The target was the bacterial RsbT co-antagonist protein RsbRD N-terminal domain-containing protein.

Target sequence: MAAKKSASAAIPPKERERFEECVAGIRSFLELWTQFYWAFRHAFLGEPVTSQSEYQFLQMKSEVARRHQFLFEQLGDLYINGGLLTDLLRMIVNLEKVSKTQKDNYHKIEKFWHMVFLNLQDTLISIQFRLDQEDKQ

Starting nanobody, numbered sequentially along its chain: QVQLVEYGGGSVQAGGYLRLSCVASGSSFSLLVLGWYRQAPGKERELVASITQSSKAFYADSVKGRFTISRDNAKNTVYLQMNSLKPEDTAVYYCAAWNVFNPGEKYWGQGTQVTVSS

Here is the predicted structure of the unmutated complex.
């Protein structure tokens, strides 16, 4: 234990398990992120916003925030540009406001959404690269 | 579906440089993660560098600061600029490509030999 820890770039077994959990978490988070997109896009395109759809959307925002915090806590610097996700959540207050958003502002929201999507993929690859370095032996 | 061909290998003196290129055939290059692996005699193949669809690059510690990976999606080409070469960099270098969601299903080139003499 001691000699490996002092000299090695290798990932300890418990840290490896944590990173593998984060890989699985990011895969499912990307699915949620896509659902999040369609929820606010449907509102922008004129789908009626109801109390039920607002409730479901706020639950989705809460789940997104929870998964963001988990990644921040588990990955630190390996979590690429995670602050952008927080900025996007502030831009999307609720479905009613999205439904009344000007076209240019909505396209900005879509741009930020796509940037976060790419950052999550980059984070996934960052972890996979780190795990692959341990497996090279 | 994707074929990869490496170019640019050769022999150089320690401290020298080489630039590898890998040209892909196929319509989905811009959607792939790209990487360079190497395999020295008697050793297992190891990941040296990778680059994402958004051009974010990652490097093994042994090459960080000396090697640079880049991609040109218009030419379906990934590059590895290798500077300050050491005898320990001697290996067959392989280009690889994969979908971010299926990293176990890689496309591989045939490899190009890099030899760094003292």
């Amino acid at each position: 234990m001691a000699a490996k820890k002092s000299a090695s770039a290798a990932i300890p077994p418990k840290e490896r398990e944590r990173f593998e959990e984060c890989v699985a978490g990011i895969r499912s988070f990307l699915e949620l992120w896509t659902q999040f997109y369609w929820a606010f896009r449907h509102a922008f395109l004129g789908e009626p916003v109801t109390s039920q759809s607002e409730y479901q959307f706020l639950q989705m925002k809460s789940e997104v925030a929870r998964r963001h915090q988990f990644l921040f806590e588990q990955l630190g610097d390996l979590y690429i540009n995670g602050g952008l996700l927080t900025d996007l959540l502030r831009m999307i207050v609720n479905l009613e406001k999205v439904s009344k958003t000007q076209k240019d502002n909505y396209h900005k929201i879509e741009k930020f959404w796509h940037m976060v999507f790419l950052n999550l993929q980059d984070t996934l690859i960052s972890i996979q690269f780190r795990l692959d370095q341990e497996d090279k032996q | 579906q994707v074929q990869l061909v490496e170019y640019g290998g050769g022999s150089v003196q320690a401290g020298g440089y080489l630039r590898l290129s890998c040209v892909a055939s196929g319509s989905s290059f811009s959607l792939l993660v790209l990487g360079w692996y190497r395999q020295a005699p008697g050793k297992e193949r190891e990941l040296v560098a990778s680059i994402t669809q958004s051009s974010k690059a990652f490097y093994a510690d042994s090459v960080k600061g000396r090697f640079t990976i880049s991609r040109d999606n218009a030419k379906n080409t990934v590059y590895l600029q290798m500077n300050s070469l050491k005898p320990e960099d001697t290996a067959v270098y392989y280009c690889a490509a994969w979908n971010v969601f299926n990293p176990g299903e890689k496309y591989w080139g045939q490899g190009t030999q890099v030899t760094v003499s003292s």

All structures and effects on binding described here were computed, and none has been checked by experiment.

Round 1 made the substitution K56S in the nanobody's CDR2, where the lysine lay against the target's D122. The variant ranked far worse than the starting design, which remained the baseline. No reliable binding pose emerged, perhaps because serine was too short to cover the aspartate.

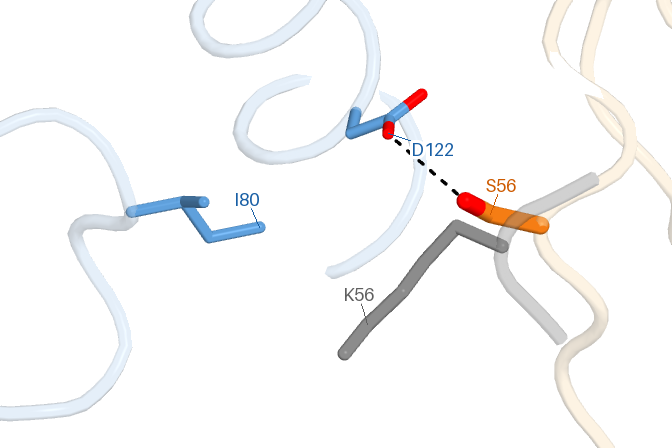
K56S near target I80 and D122, with the old side chain in gray, the new one in orange and target residues in blue. Throughout, dashed lines are the polar contacts of just the one model drawn; a bond that most other predictions lack is treated as absent in the text.

Round 2 tested S50V in CDR2, at a serine touching the target's F129. This was computed to be favorable and became the baseline. Valine kept that contact and also reached target I125, so a nonpolar side chain probably suited this hydrophobic patch better than a hydroxyl did.

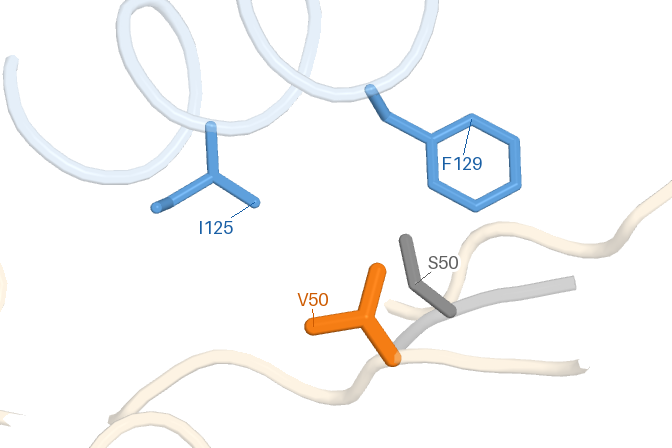
S50V with target I125 and F129.

In round 3, V33W replaced a CDR1 valine that rested on the target's I125. It ranked far worse, and the complex could not be modeled with confidence. The bulky indole probably had too little room.

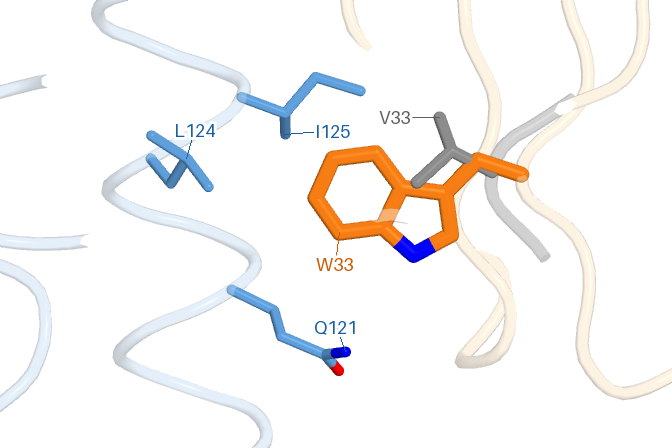
V33W beside target Q121, L124 and I125.

Round 4 introduced F58I in CDR2, where the ring lay across target I125, S126 and F129. The substitution was computed to be unfavorable. Isoleucine touched the same residues, but the binder's V50 lost target I125 and its Q53 lost target L118. A flat ring may have seated the loop better than a branched chain.

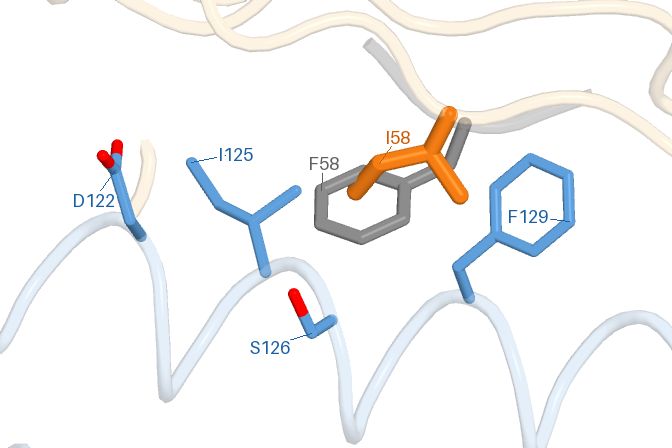
F58I with target D122, I125, S126 and F129.

Round 5 tried T52I at a CDR2 threonine that hydrogen-bonded to target D122 and contacted both it and I125. The design ranked far worse. It had no convincing pose, plausibly because isoleucine added bulk while leaving the carboxylate without its hydroxyl partner.

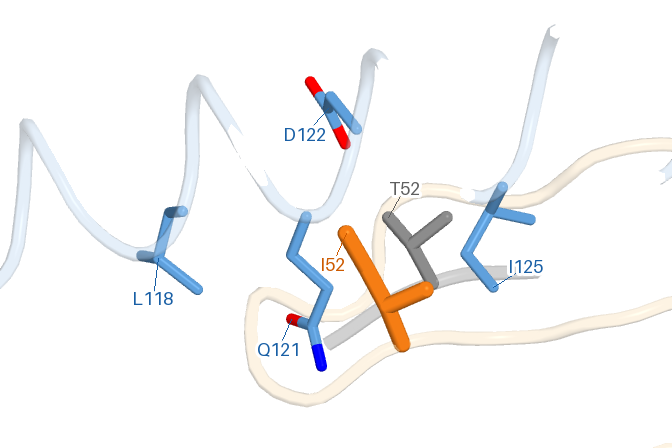
T52I among target L118, Q121, D122 and I125.

Round 6 turned to CDR3 with F101Y, at a phenylalanine touching target L30 and F117. The ranking hardly moved, and the baseline was kept. Tyrosine held L30 but not F117, while the binder's framework L47 gained contact with target D132. The added hydroxyl seemed to offer no net benefit in this setting.

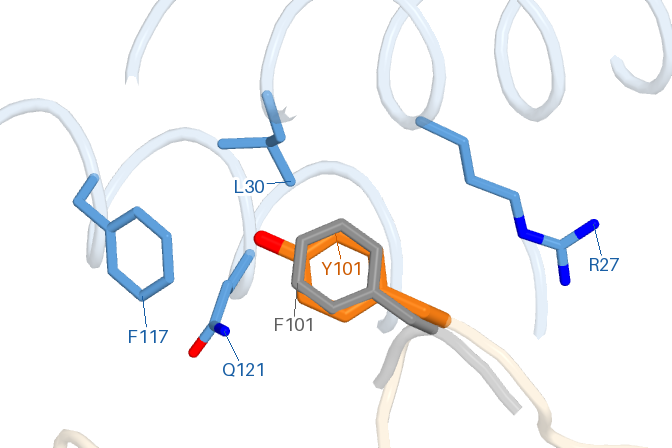
F101Y with target R27, L30, F117 and Q121.

Round 7 combined S54D and F58N in CDR2. The serine had touched target L118 and hydrogen-bonded to D122, and the phenylalanine had covered I125, S126 and F129. The pair was computed to be strongly unfavorable, with no dependable pose. Placing a negative charge beside D122 or removing the aromatic cover could each have been responsible.

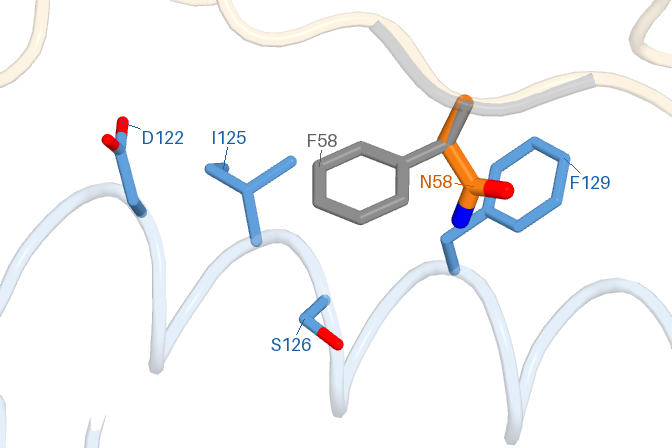
F58N laid onto the earlier design's pose, with target D122, I125, S126 and F129.

Round 8 paired Y59K, at a CDR2 residue that only grazed target F129, with F101I, at the ring contacting target L30 and F117. The variant ranked about level with the baseline and was not retained. Lysine remained peripheral, and isoleucine kept only L30, suggesting that the F117 contact was dispensable.

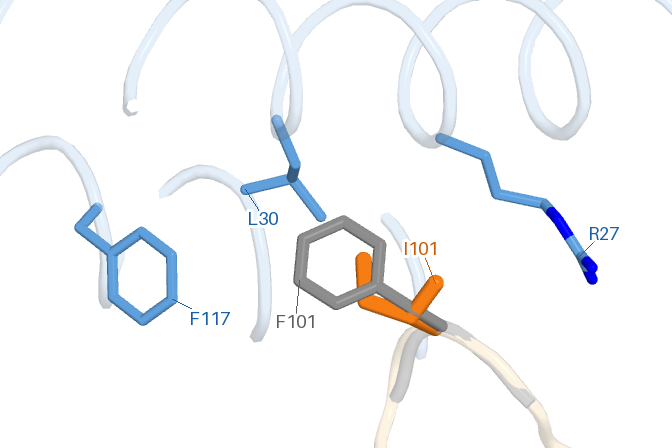
F101I near target R27, L30 and F117.

In round 9, Q53Y and S54E altered neighboring CDR2 residues. Both had touched target L118, with the glutamine hydrogen-bonding to Q121 and the serine to D122. Together they ranked far worse, and no pose was trustworthy. Repulsion from D122 was again plausible, although the tyrosine's bulk could also have mattered.

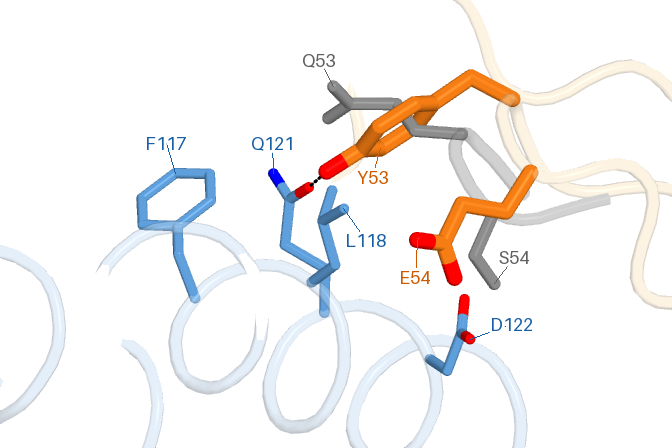
Q53Y and S54E with target F117, L118, Q121 and D122.

Round 10 made V100P in CDR3, where valine contacted target Q121, L124 and I125. This ranked better and joined S50V in the baseline. Proline kept Q121 and I125 and gained a backbone hydrogen bond to Q128. The binder's adjacent F101 took over L124 and formed its own backbone bond to target R27, while binder V50 and Q53 lost target I125 and L118, respectively. Proline restricts backbone rotation, so it may have held CDR3 in a shape suited to those new bonds.

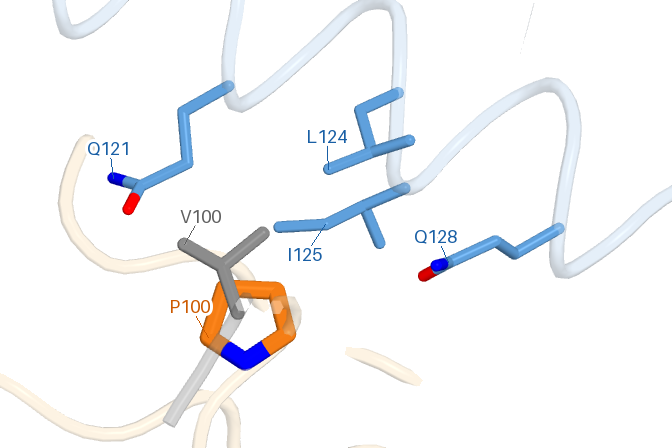
V100P beside target Q121, L124, I125 and Q128.

Round 11 brought together T52R, at the threonine bonded to target D122 and touching I125, and P103R, at a CDR3 proline just brushing target Q128. The result was computed to be highly unfavorable, and no confident complex formed. Although arginine can pair with aspartate, it may have been too large for position 52. The lost proline could also have contributed.

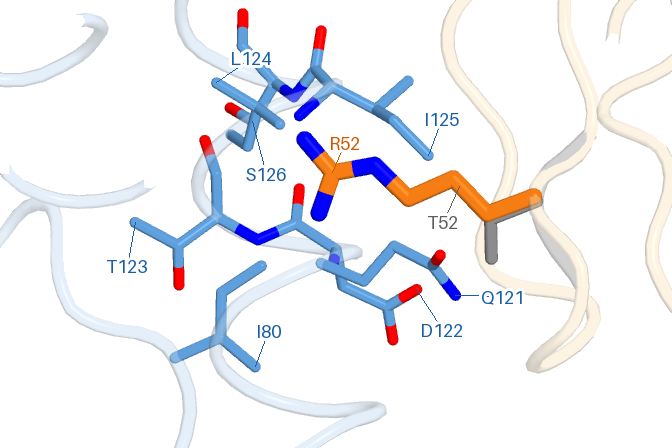
T52R laid onto the earlier design's pose, with target I80 and Q121 through S126.

Round 12 tested V50L with F101Y. The valine touched target F129, while the phenylalanine contacted L30, F117 and L124 and bonded through its backbone to R27. The ranking was essentially unchanged, so the baseline stood. Leucine reached both I125 and F129, and tyrosine traded F117 for contact and a hydrogen bond with Q121. Binder K56 gained target I80, but binder F58 lost target I125, so gains and losses may have canceled.

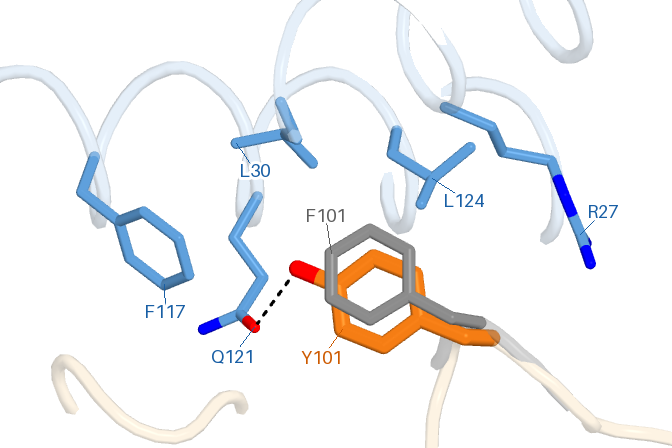
F101Y with target R27, L30, F117, Q121 and L124.

Round 13 coupled K56H, at the lysine lying against target D122, with F101Y, at the ring on target L30, F117 and L124. This too was computed to be roughly neutral and was set aside. Histidine touched D122 and I80, and tyrosine again bonded to Q121. Since histidine is usually uncharged, reach may have mattered more than charge at position 56.

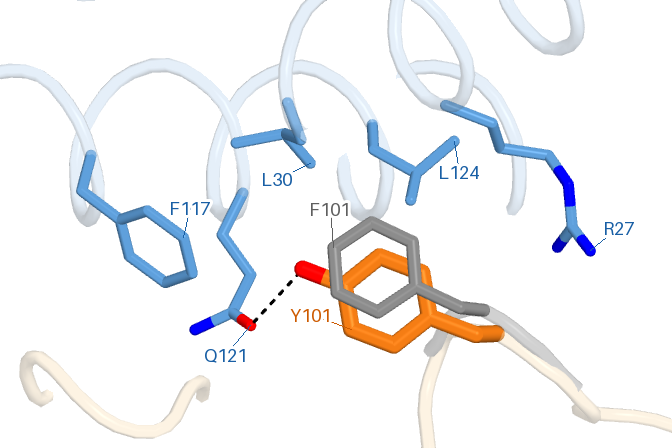
F101Y near target R27, L30, F117, Q121 and L124.

Round 14 applied V33A to the CDR1 valine on target I125. It ranked far worse. Alanine scarcely reached I125, and binder P100 lost target Q121. Removing two methyl groups probably left a gap in the packing.

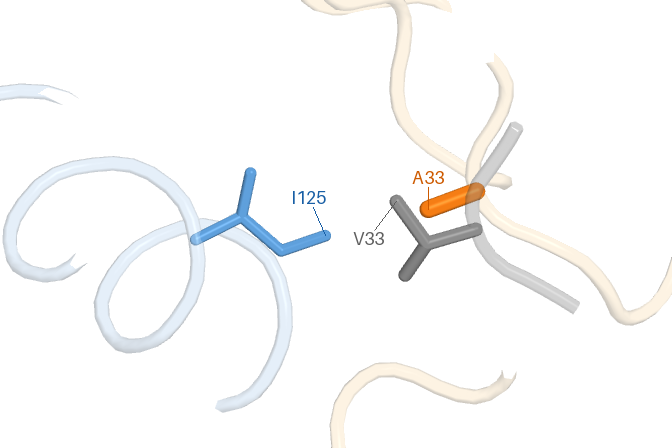
V33A and target I125.

Round 15 combined V33I, at the same contact with target I125, and Y59H, at the tyrosine skimming target F129. The combination was computed to be unfavorable. Both new residues kept those contacts, and binder V50 regained I125. However, binder P100 lost I125, and the CDR3 backbone bonds to target Q128 and R27 disappeared. The larger isoleucine may have displaced CDR3, though its effect was not separated from that of histidine.

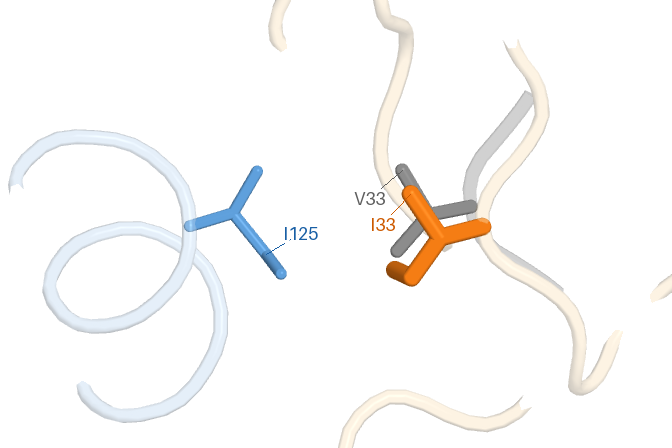
V33I against target I125.

Round 16 joined Q53P, at the CDR2 glutamine hydrogen-bonded to target Q121, with F101Y, at the ring on target L30, F117 and L124. The pair ranked better, and both entered the baseline. Proline only brushed Q121 and I125, and binder F58 lost I125. Tyrosine bonded to Q121 and kept L30, L124 and the backbone bond to R27. Proline may have stiffened CDR2 while tyrosine satisfied Q121. Earlier F101Y variants had been neutral, but Q53P was never tested alone, so the gain belonged to the pair.

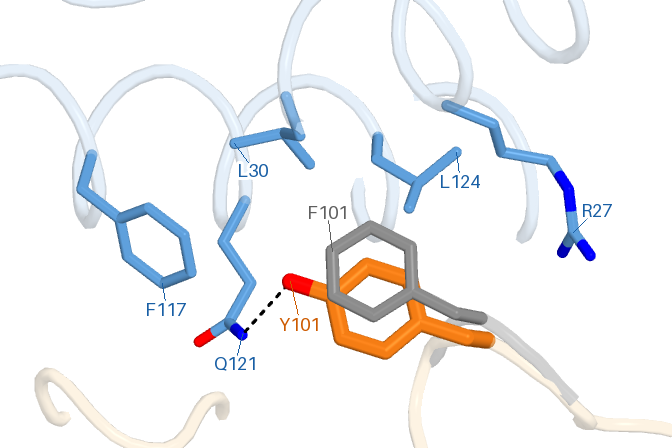
F101Y among target R27, L30, F117, Q121 and L124.

Round 17 substituted two prolines through P53S and P103T. The first had lightly touched target Q121 and I125, and the second Q128. The variant ranked far worse, and the baseline stayed. Serine hydrogen-bonded to Q121, and threonine grazed R27 and Q128, while binder Y101 gained target F117 but lost its backbone bond to R27. Greater flexibility in either loop could have outweighed the new contacts.

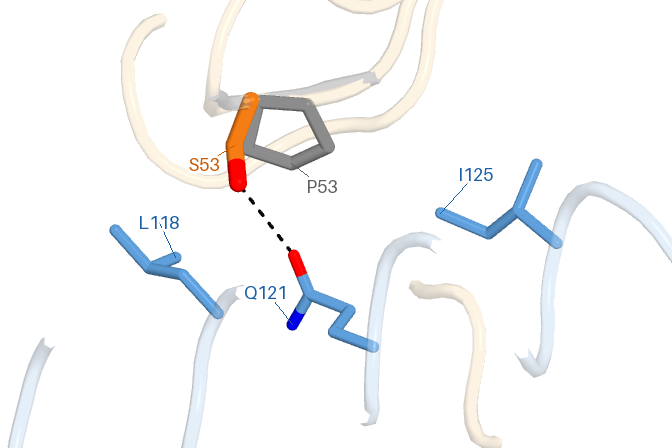
P53S with target L118, Q121 and I125.

The best design overall came from round 16 and carried S50V, Q53P, V100P and F101Y. It ranked far better than the start, and its interface was predicted with confidence.

Final sequence: QVQLVEYGGGSVQAGGYLRLSCVASGSSFSLLVLGWYRQAPGKERELVAVITPSSKAFYADSVKGRFTISRDNAKNTVYLQMNSLKPEDTAVYYCAAWNPYNPGEKYWGQGTQVTVSS

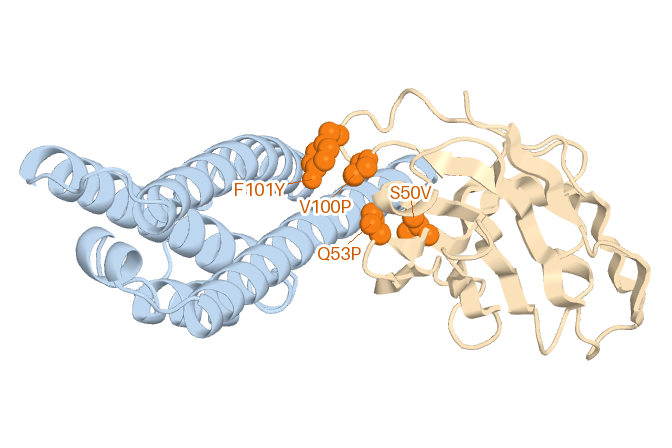
The final complex, with the target in pale blue, the binder in pale orange and side chains that differ from the start as orange spheres.

The predictions favored closely fitted nonpolar side chains over the target's helical I125 and F129: valine at binder position 33, valine or possibly leucine at 50, and phenylalanine at 58. Framework L47, never varied, extended this surface to target D132 and bonded through its backbone to Q133. Around target D122, they favored small hydroxyl-bearing residues at binder positions 52 and 54, with a side chain of sufficient reach, such as lysine or histidine, at 56.

In CDR3, the models favored proline at 100, along with backbone hydrogen bonds to target Q128 and R27. Position 101 accepted several hydrophobic residues against target L30, and tyrosine there did best in combination with proline at 53. The changes to avoid, on these predictions, were resizing position 33, shortening 56 to serine, removing the ring at 58 and putting bulk in place of T52. Acidic residues at 54 and replacement of the prolines at 53 and 103 were also disfavored, although that evidence came only from paired substitutions.